# Nanobody variants against a fluoroacetyl-CoA-specific thioesterase-like protein

The target is a fluoroacetyl-CoA-specific thioesterase-like domain-containing protein, or possibly one domain of it.

Target sequence: MSLEIGTKATIDYKVLNKDLAANLQISKDDAFPEVFATARMVALMECSAAKMMLPLLKDGELSVGVEVNIKHLAPTLEGDTAISTATFVGMEGKLFKFEIEVVDSGGVIGNGTHTRAIVSNERLMNGAKKRVEK

Starting nanobody, numbered sequentially along the chain: DVQLQESGGGLVQAGGSLRLSCAASGSISSIFEMGWWRQAPGKEREFVARIYVNGKTNLADSVKGRFTISIDSAENTLALQMNRLKPEDTAVYYCFADGARNYWGQGTQVTVSS

Co-folded model of the target and the binder:
């Protein structure tokens, strides 16, 4: 294993209009506030962990999320910067485990744990197709 | 915290070579990647090369085959060997490290004359 426990990676991300909960409607009756969406904060957290896995990937491989267990603790307005820092905390079998904290200009806005796996993209895509075949 | 100090920039004729260095000091044990970015006048900062803690490297397509990135972990010194330089390589070159934060050096000017 070439990734050491305690290794960190950070992404600074400016919150855009597309990232607001108000813009993540699934049905026409959904009404959410104009703040950084929890789903988008999770995407940012995943990306900061996935960044650490990039040098471990062979040709044709990607990392995918397996588990996300987080809290969203404070709202962030459009235009502010959300900063996600992932820490590698070890392996669970073949799974890579991370602890992740997100801050904005006002302090901590979220934290939690995240687990990722390395997969073959081709095998993943073929498996997805086979799942729905009769 | 991490401090980054670049050196080795200067003026060189097209086809020539330069070697940039970046000394890293401070709390470097959690650094995941180091690298070089550059910024030409009136343009946005662009990626040049990186080296990960496991030794793997990536280079921008525009510099592949001409530039080499390396690190001396005993001296915590990052190097960028730049060969067959072109006028379009003219820029301020910034040392970069990623870990608990994104860290940037002050930059060093590289000017390639035709």
């Amino acid at each position: 294993m070439s990734l050491e426990i305690g290794t960190k990676a950070t992404i600074d991300y400016k919150v855009l209009n597309k990232d607001l909960a108000a813009n993540l409607q699934i049905s026409k009756d959904d009404a959410f506030p104009e703040v950084f969406a929890t789903a988008r904060m999770v995407a940012l957290m995943e990306c900061s962990a996935a960044k650490m896995m990039l040098p471990l990937l062979k040709d044709g491989e990607l990392s995918v999320g397996v588990e996300v267990n987080i809290k969203h603790l404070a709202p962030t307005l459009e235009g502010d910067t959300a900063i996600s820092t992932a820490t590698f905390v070890g392996m669970e079998g073949k799974l890579f485990k991370f602890e992740i904290e997100v801050v904005d200009s006002g302090g901590v806005i979220g934290n939690g744990t995240h687990t990722r796996a390395i997969v073959s993209n081709e095998r993943l895509m073929n498996g997805a197709k086979k799942r729905v075949e009769k | 915290d991490v401090q980054l100090q670049e050196s080795g920039g200067g003026l060189v004729q097209a086809g020539g070579s330069l070697r940039l260095s970046c000394a890293a000091s401070g709390s470097i044990s959690s650094i995941f990647e180091m690298g070089w970015w550059r910024q030409a006048p009136g343009k946005e900062r662009e990626f040049v090369a990186r080296i990960y803690v496991n030794g793997k490297t990536n280079l921008a397509d525009s510099v592949k085959g001409r530039f080499t990135i390396s690190i001396d972990s005993a001296e915590n010194t990052l190097a960028l060997q730049m060969n067959r330089l072109k006028p379009e390589d003219t820029a301020v070159y910034y040392c970069f490290a990623d870990g608990a934060r994104n860290y940037w050096g002050q930059g060093t000017q590289v000017t390639v004359s035709s």

Every structure here is computed, and every statement about binding is inferred from those structures without any measurement.

## Binder Tyr52 and the edges of CDR1 and CDR3

The binder mutation Tyr52→Gln in CDR2 gives a variant that the model finds much less likely to bind than the starting design, which serves as the template. Tyr52 rests against target Pro55, and with glutamine no reliable complex is predicted. Aromatic rings stack well on proline, and a flexible amide probably cannot supply the same flat surface.

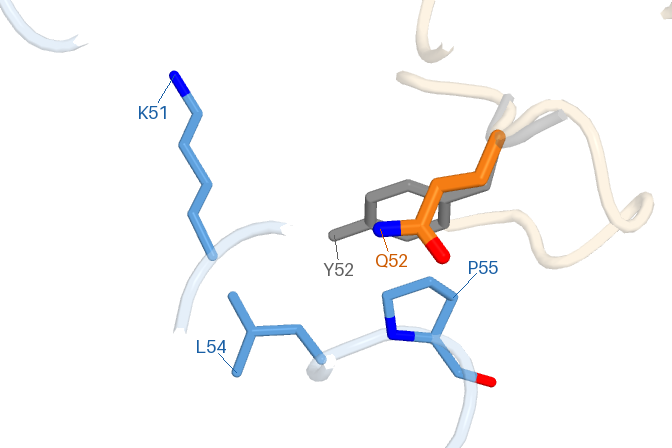
Tyr52→Gln on the template's pose near target Lys51, Leu54 and Pro55, with the old side chain gray, the new one orange and target residues blue. These views use one predicted model apiece and draw its polar contacts as dashes; the text goes by what most predictions agree on, which may be fewer bonds.

Combining Ser30→Asp in CDR1 with Ala100→Asn and Arg101→Leu in CDR3 also makes predicted binding much less likely. In the template, Ser30 grazes target Gly6, Thr7 and Lys8, Arg101 grazes target Thr10, and the backbone of Ala100 hydrogen-bonds to that threonine. The variant has no dependable pose, and the loss cannot be assigned to any one mutation.

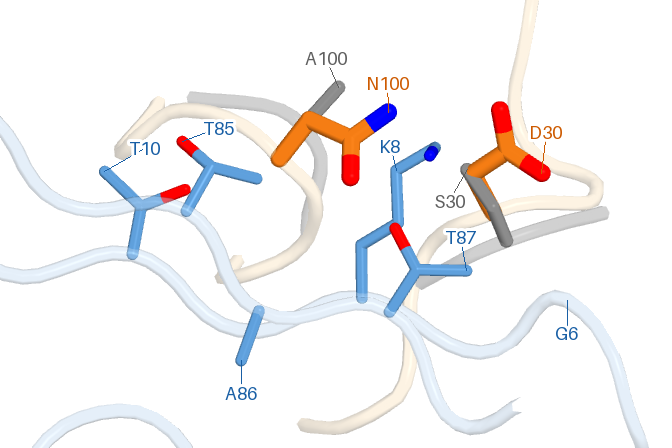
Ala100→Asn and Ser30→Asp on the template's pose, near target Gly6, Lys8, Thr10 and Thr85.

With Ser30→Thr alone, the nanobody is less likely to bind, by the model. Threonine keeps the hydroxyl and adds a methyl branch, yet its placement on the target becomes uncertain. The serine's faint contacts with target Gly6 to Lys8 do not explain this sensitivity.

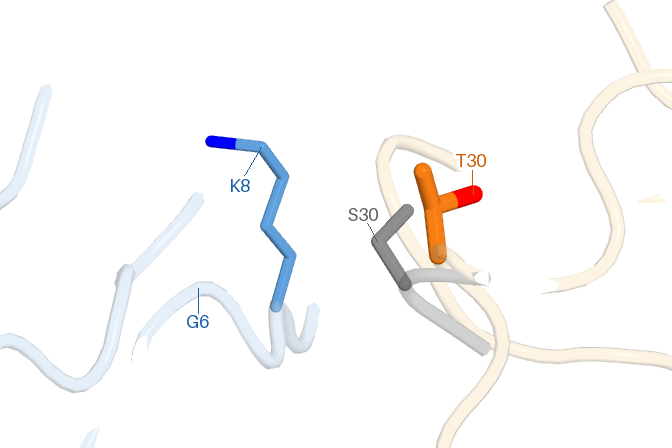
Ser30→Thr on the template's pose, beside target Gly6 and Lys8.

## The CDR2 tip and the CDR3 flank

Asn54→Met in CDR2 sharply lowers the modelled chance of binding. The asparagine only skims target Ser2, Pro55 and Leu56, and the methionine variant finds no settled position. Although the proline and leucine offer a nonpolar surface, a long, flexible nonpolar chain apparently cannot take advantage of it.

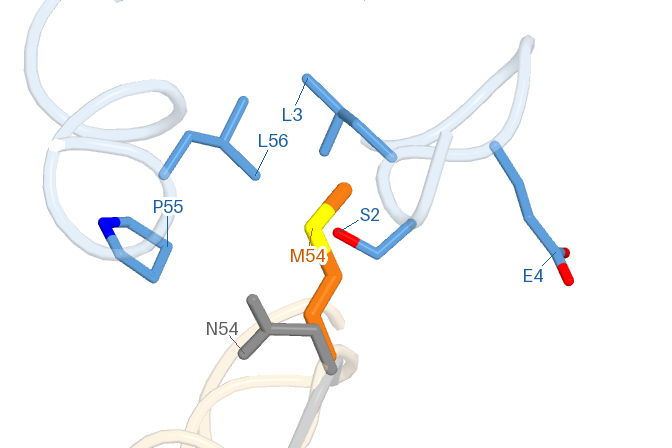
Asn54→Met on the template's pose, near target Ser2, Pro55 and Leu56.

The Lys56→Tyr variant, also in CDR2, is far less likely to bind, by the model. Binder Lys56 lies against target Pro55 and hydrogen-bonds to the backbone of target Pro55 and Leu57, whereas tyrosine yields no trustworthy complex. A rigid ring may be unable to follow the lysine's path along this surface.

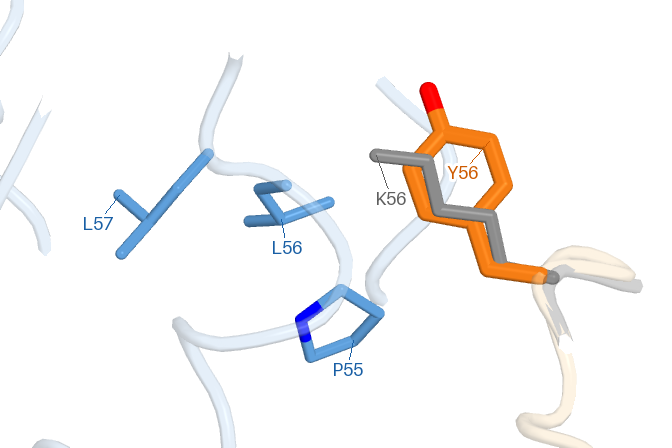
Lys56→Tyr on the template's pose, near target Pro55, Leu56 and Leu57.

For Asn102→Leu in CDR3, the model again rates binding as much less likely. The asparagine has only marginal contact with target Thr10 and Asp12, and the variant cannot be placed with confidence. Leucine may be a poor match for these polar neighbours, though such light contacts hardly account for so large an effect.

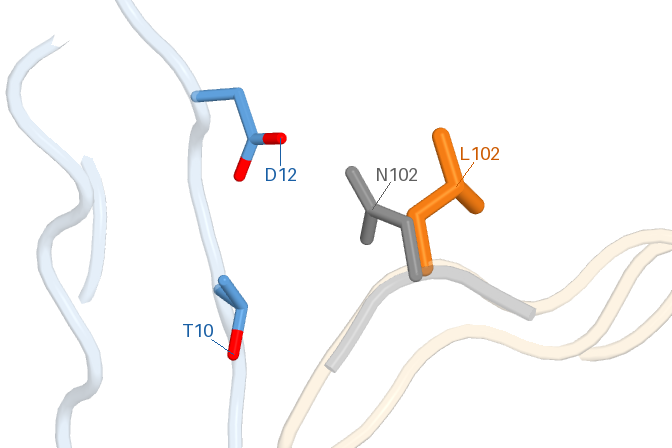
Asn102→Leu beside target Thr10 and Asp12.

Asn54→Ile makes the nanobody much more likely to bind, by the model. Where asparagine skimmed the surface, isoleucine packs against target Met1, Pro55 and Leu56, although binder Lys56 gives up its hydrogen bond to the Pro55 backbone. Given the methionine result, shape seems to matter as well as hydrophobicity, with a compact, branched side chain suiting this patch. This variant becomes the template.

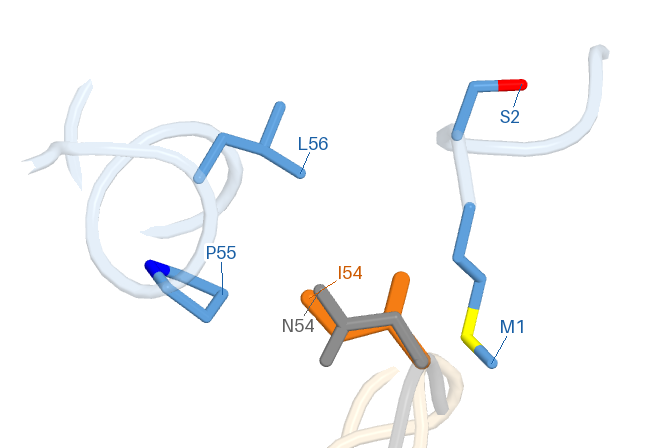
Asn54→Ile among target Met1, Ser2, Pro55 and Leu56.

Together, Ile31→Leu, Lys56→Met and Arg101→Lys leave a variant that the model considers far less likely to bind than the new template. Binder Ile31 and Arg101 only brush target Thr7 and Thr10, respectively, while Lys56 still leans on target Pro55. No reliable pose survives these fairly conservative changes. Losing the lysine's charged tip could contribute, but its effect is not separated from the others.

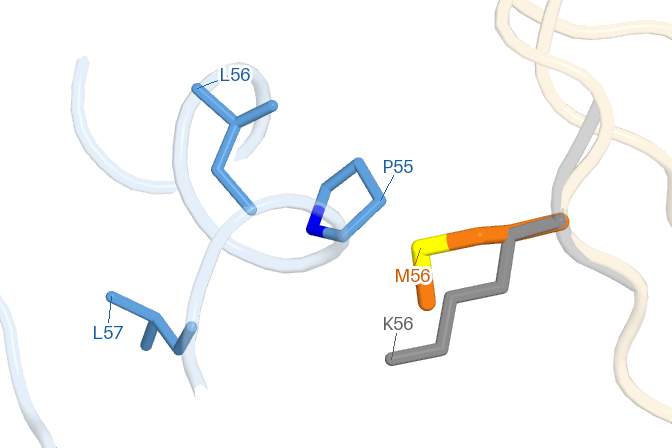
Lys56→Met on the template's pose, near target Pro55, Leu56 and Leu57.

Under Tyr52→Ile, predicted binding becomes much less likely. The tyrosine's contact with target Pro55 gives way to an uncertain arrangement of the two proteins. Since neither a polar nor an aliphatic replacement serves, the broad aromatic ring is probably what this position needs.

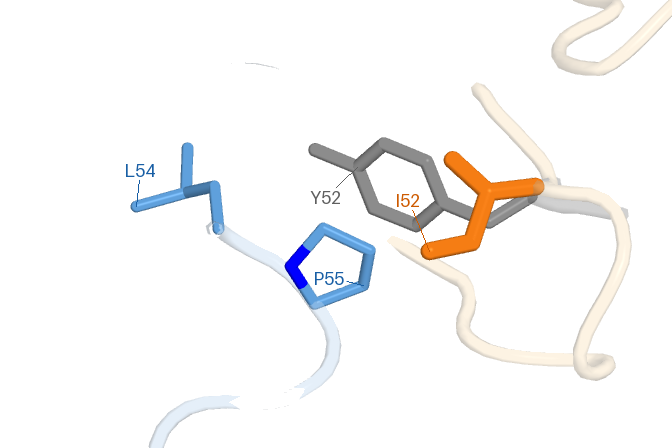
Tyr52→Ile on the template's pose, beside target Leu54 and Pro55.

## CDR1 and the target strand around Lys8

A variant carrying Ser30→Lys, Ile54→Asn and Asn58→Glu is much less likely to bind, by the model. In the current template, binder Ser30 packs on target Lys8 and shares a backbone-to-backbone hydrogen bond with it. Lys30 keeps both interactions and also reaches target Gly6, while binder position 58 makes no consistent contact with either side chain.

The clearest loss is at binder position 54, where asparagine leaves target Met1 and only grazes target Pro55 and Leu56. This reverses the earlier favorable mutation and is a plausible cause, although the other two may contribute.

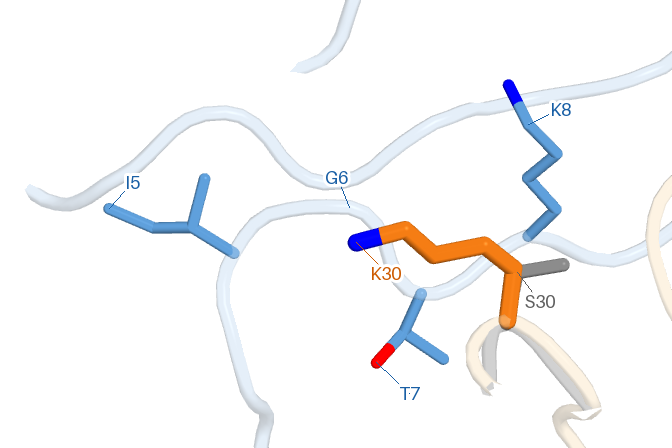
Ser30→Lys near target Ile5, Gly6, Thr7 and Lys8.

The model finds binding far less likely after Phe32→Leu. This CDR1 phenylalanine bridges target Thr7 and Ala9 on the strand and target Lys51, Met52 and Pro55 on the helical side. With leucine there is no dependable complex, suggesting that a smaller aliphatic group cannot fill the space between these elements.

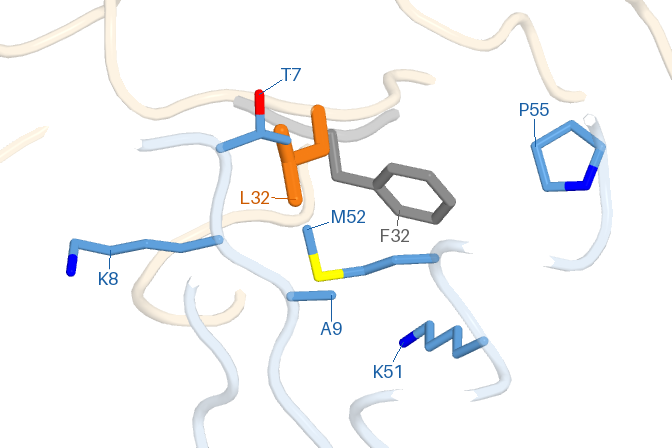
Phe32→Leu on the template's pose, among target Thr7, Ala9, Lys51, Met52 and Pro55.

Ser30→Asp, Glu33→Gln and Asn102→His together produce a variant that is more likely to bind, by the model. Asp30 retains the backbone hydrogen bond and packing with target Lys8, and Gln33, like the glutamate, only brushes target Lys51. His102 packs on target Thr10 and hydrogen-bonds to its backbone, where asparagine made little contact.

An acidic residue near target Lys8 is electrostatically reasonable, but no salt bridge appears, and this variant alone does not show which mutation helps. All three are carried into the template.

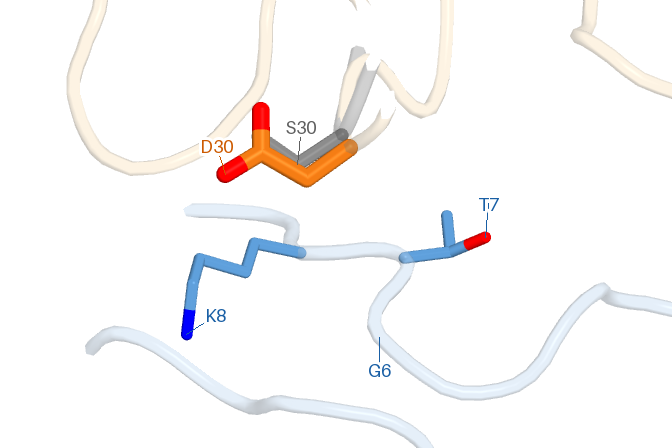
Ser30→Asp beside target Gly6, Thr7 and Lys8.

## Binder position 53 and the target's N-terminal segment

Val53→Gln in CDR2 raises the modelled likelihood of binding. Valine makes only glancing contact with target Leu3 and Thr7. Glutamine packs on target Glu4 and Thr7, and hydrogen-bonds to Thr7 and to the Glu4 backbone. Its amide probably satisfies polar groups that valine cannot, and this variant takes over as the template.

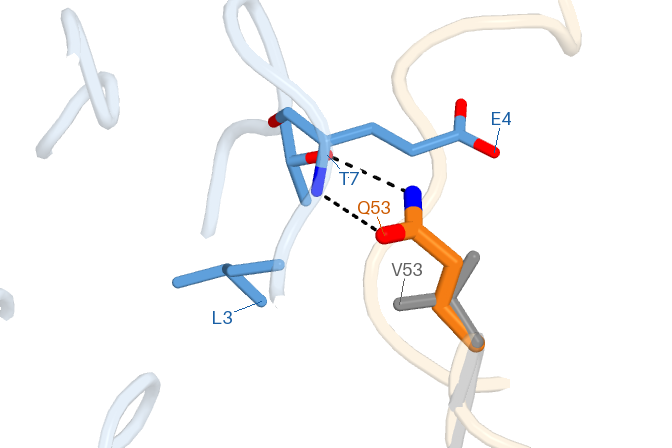
Val53→Gln near target Leu3, Glu4 and Thr7.

Shortening that side chain with Gln53→Asn leaves the nanobody about as likely to bind, by the model. Asparagine keeps the hydrogen bond to target Thr7 but loses the bond to target Glu4 and the packing on both residues. Binder Ile54 also loses its packing on target Leu56. The Thr7 hydrogen bond, common to both amides, may therefore be the useful interaction. The template retains glutamine.

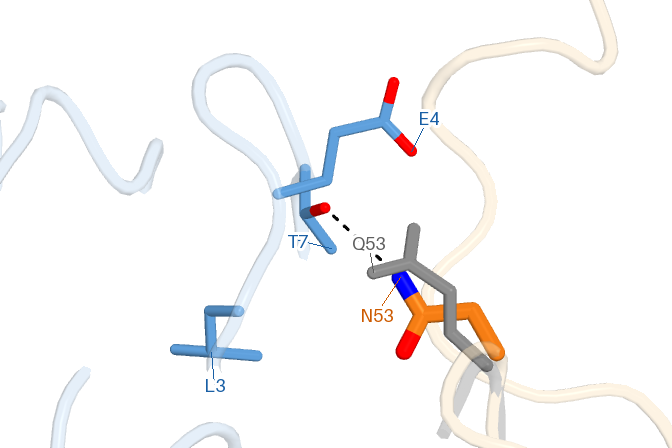
Gln53→Asn near target Leu3, Glu4 and Thr7.

## CDR3 and the aromatic contacts

With Gly99→Glu in CDR3, the model judges binding much less likely. The glycine's backbone hydrogen-bonds to target Thr10, whereas glutamate only grazes target Lys51 in a shifted pose. Binder Asp30 loses its backbone bond to target Lys8, and binder Phe32 leaves target Thr7 and Ala9.

New contacts form between binder Tyr52 and target Leu54, and between binder Lys56 and target Met1 and the Pro55 backbone, but they do not compensate. Glycine probably allows a close approach to the strand that a bulky side chain prevents.

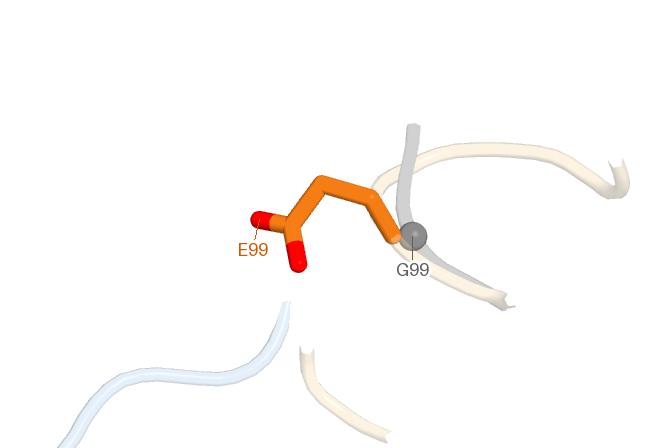
Gly99→Glu, with the old binder laid onto the new pose and no target residue close enough to be drawn.

The combination of Phe32→Tyr, Gly99→Phe and His102→Asn is far less likely to bind, by the model, and has no reliable pose. In the template, Phe32 now also touches target Leu3, while Gly99 and His102 both hydrogen-bond to target Thr10. A large ring at position 99 could obstruct the strand contact, as glutamate seems to, and a hydroxyl at position 32 could be hard to accommodate. Neither explanation is tested separately.

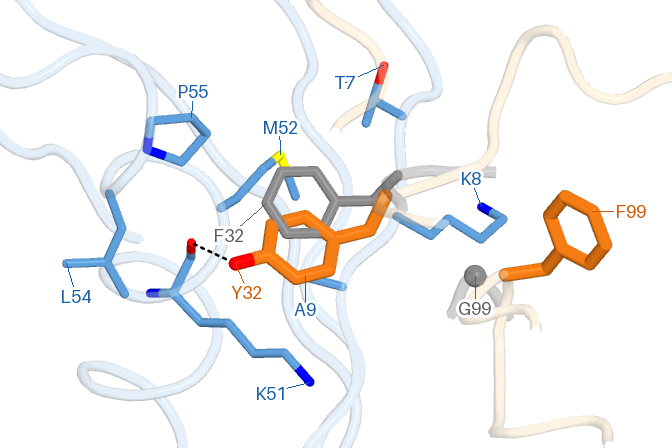
Phe32→Tyr and Gly99→Phe, with target Thr7, Ala9, Lys51, Met52 and Pro55.

Introduced into the current template, Tyr52→Gln once more makes predicted binding much less likely. The ring that lay on target Pro55 is gone, and the complex is again uncertain. The contacts gained at neighbouring binder positions 53 and 54 apparently cannot replace it.

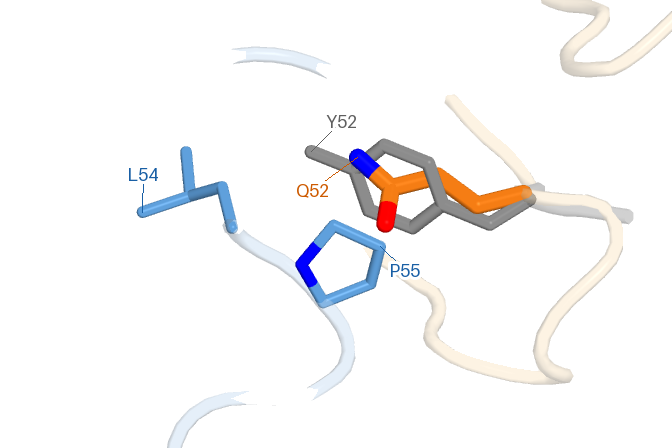
Tyr52→Gln on the template's pose, beside target Leu54 and Pro55.

His102→Asn on its own leaves the modelled chance of binding essentially unchanged. Asparagine gives up the histidine's packing and hydrogen bond at target Thr10 and only skims target Thr10 and Asp12. Those contacts thus seem dispensable in this template, which points to Asp30, Gln33 or both as the source of the earlier joint gain. The template keeps histidine.

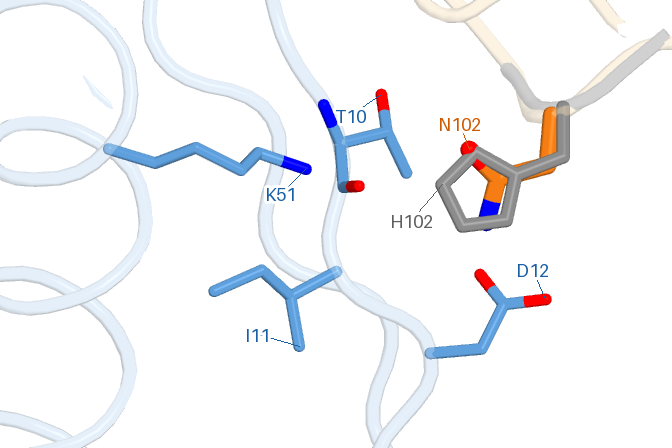
His102→Asn near target Thr10, Ile11, Asp12 and Lys51.

## The assembled interface

The best design carries Ser30→Asp, Glu33→Gln, Val53→Gln, Asn54→Ile and Asn102→His. By the model, it is much more likely to bind than the starting nanobody, and its interface is predicted with confidence.

Final sequence: DVQLQESGGGLVQAGGSLRLSCAASGSISDIFQMGWWRQAPGKEREFVARIYQIGKTNLADSVKGRFTISIDSAENTLALQMNRLKPEDTAVYYCFADGARHYWGQGTQVTVSS

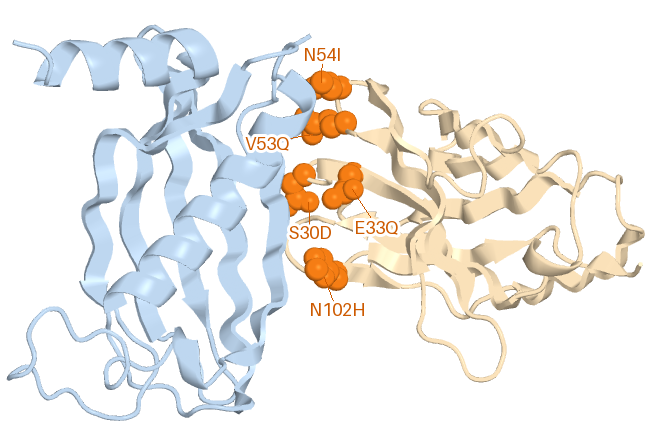
The whole final complex, with the target pale blue, the binder pale orange and side chains that differ from the start as orange spheres.

## What this target wants from a binder

The predictions favor a binder that hydrogen-bonds along the target strand from Thr7 to Thr10 while covering the nonpolar surface around target Pro55. Binder Phe32 links these regions, and binder Tyr52 and Lys56 lie on the proline. Compact, branched isoleucine is preferred at binder position 54, against target Met1, Pro55 and Leu56. Position 53 suits an amide, either glutamine or asparagine, that can hydrogen-bond to target Thr7.

Along the strand, the modelled interface relies heavily on backbone groups. Binder Asp30 pairs with target Lys8, and binder Gly99 and Ala100 bond to target Thr10, with Ala100 also reaching target Thr85. Binder Asp98 packs on target Ala9, bonds to the Thr10 backbone and forms a salt bridge with target Lys51, although no variant tests its importance. Asp30 and Gln33 are supported only in combination, and position 102 accepts polar histidine or asparagine.

The predictions disfavor replacing the binder's aromatic rings at positions 32 and 52 or adding bulk at Gly99. They also weigh against threonine at 30, methionine at 54, tyrosine at 56 and leucine at 102, each tested alone in the starting design.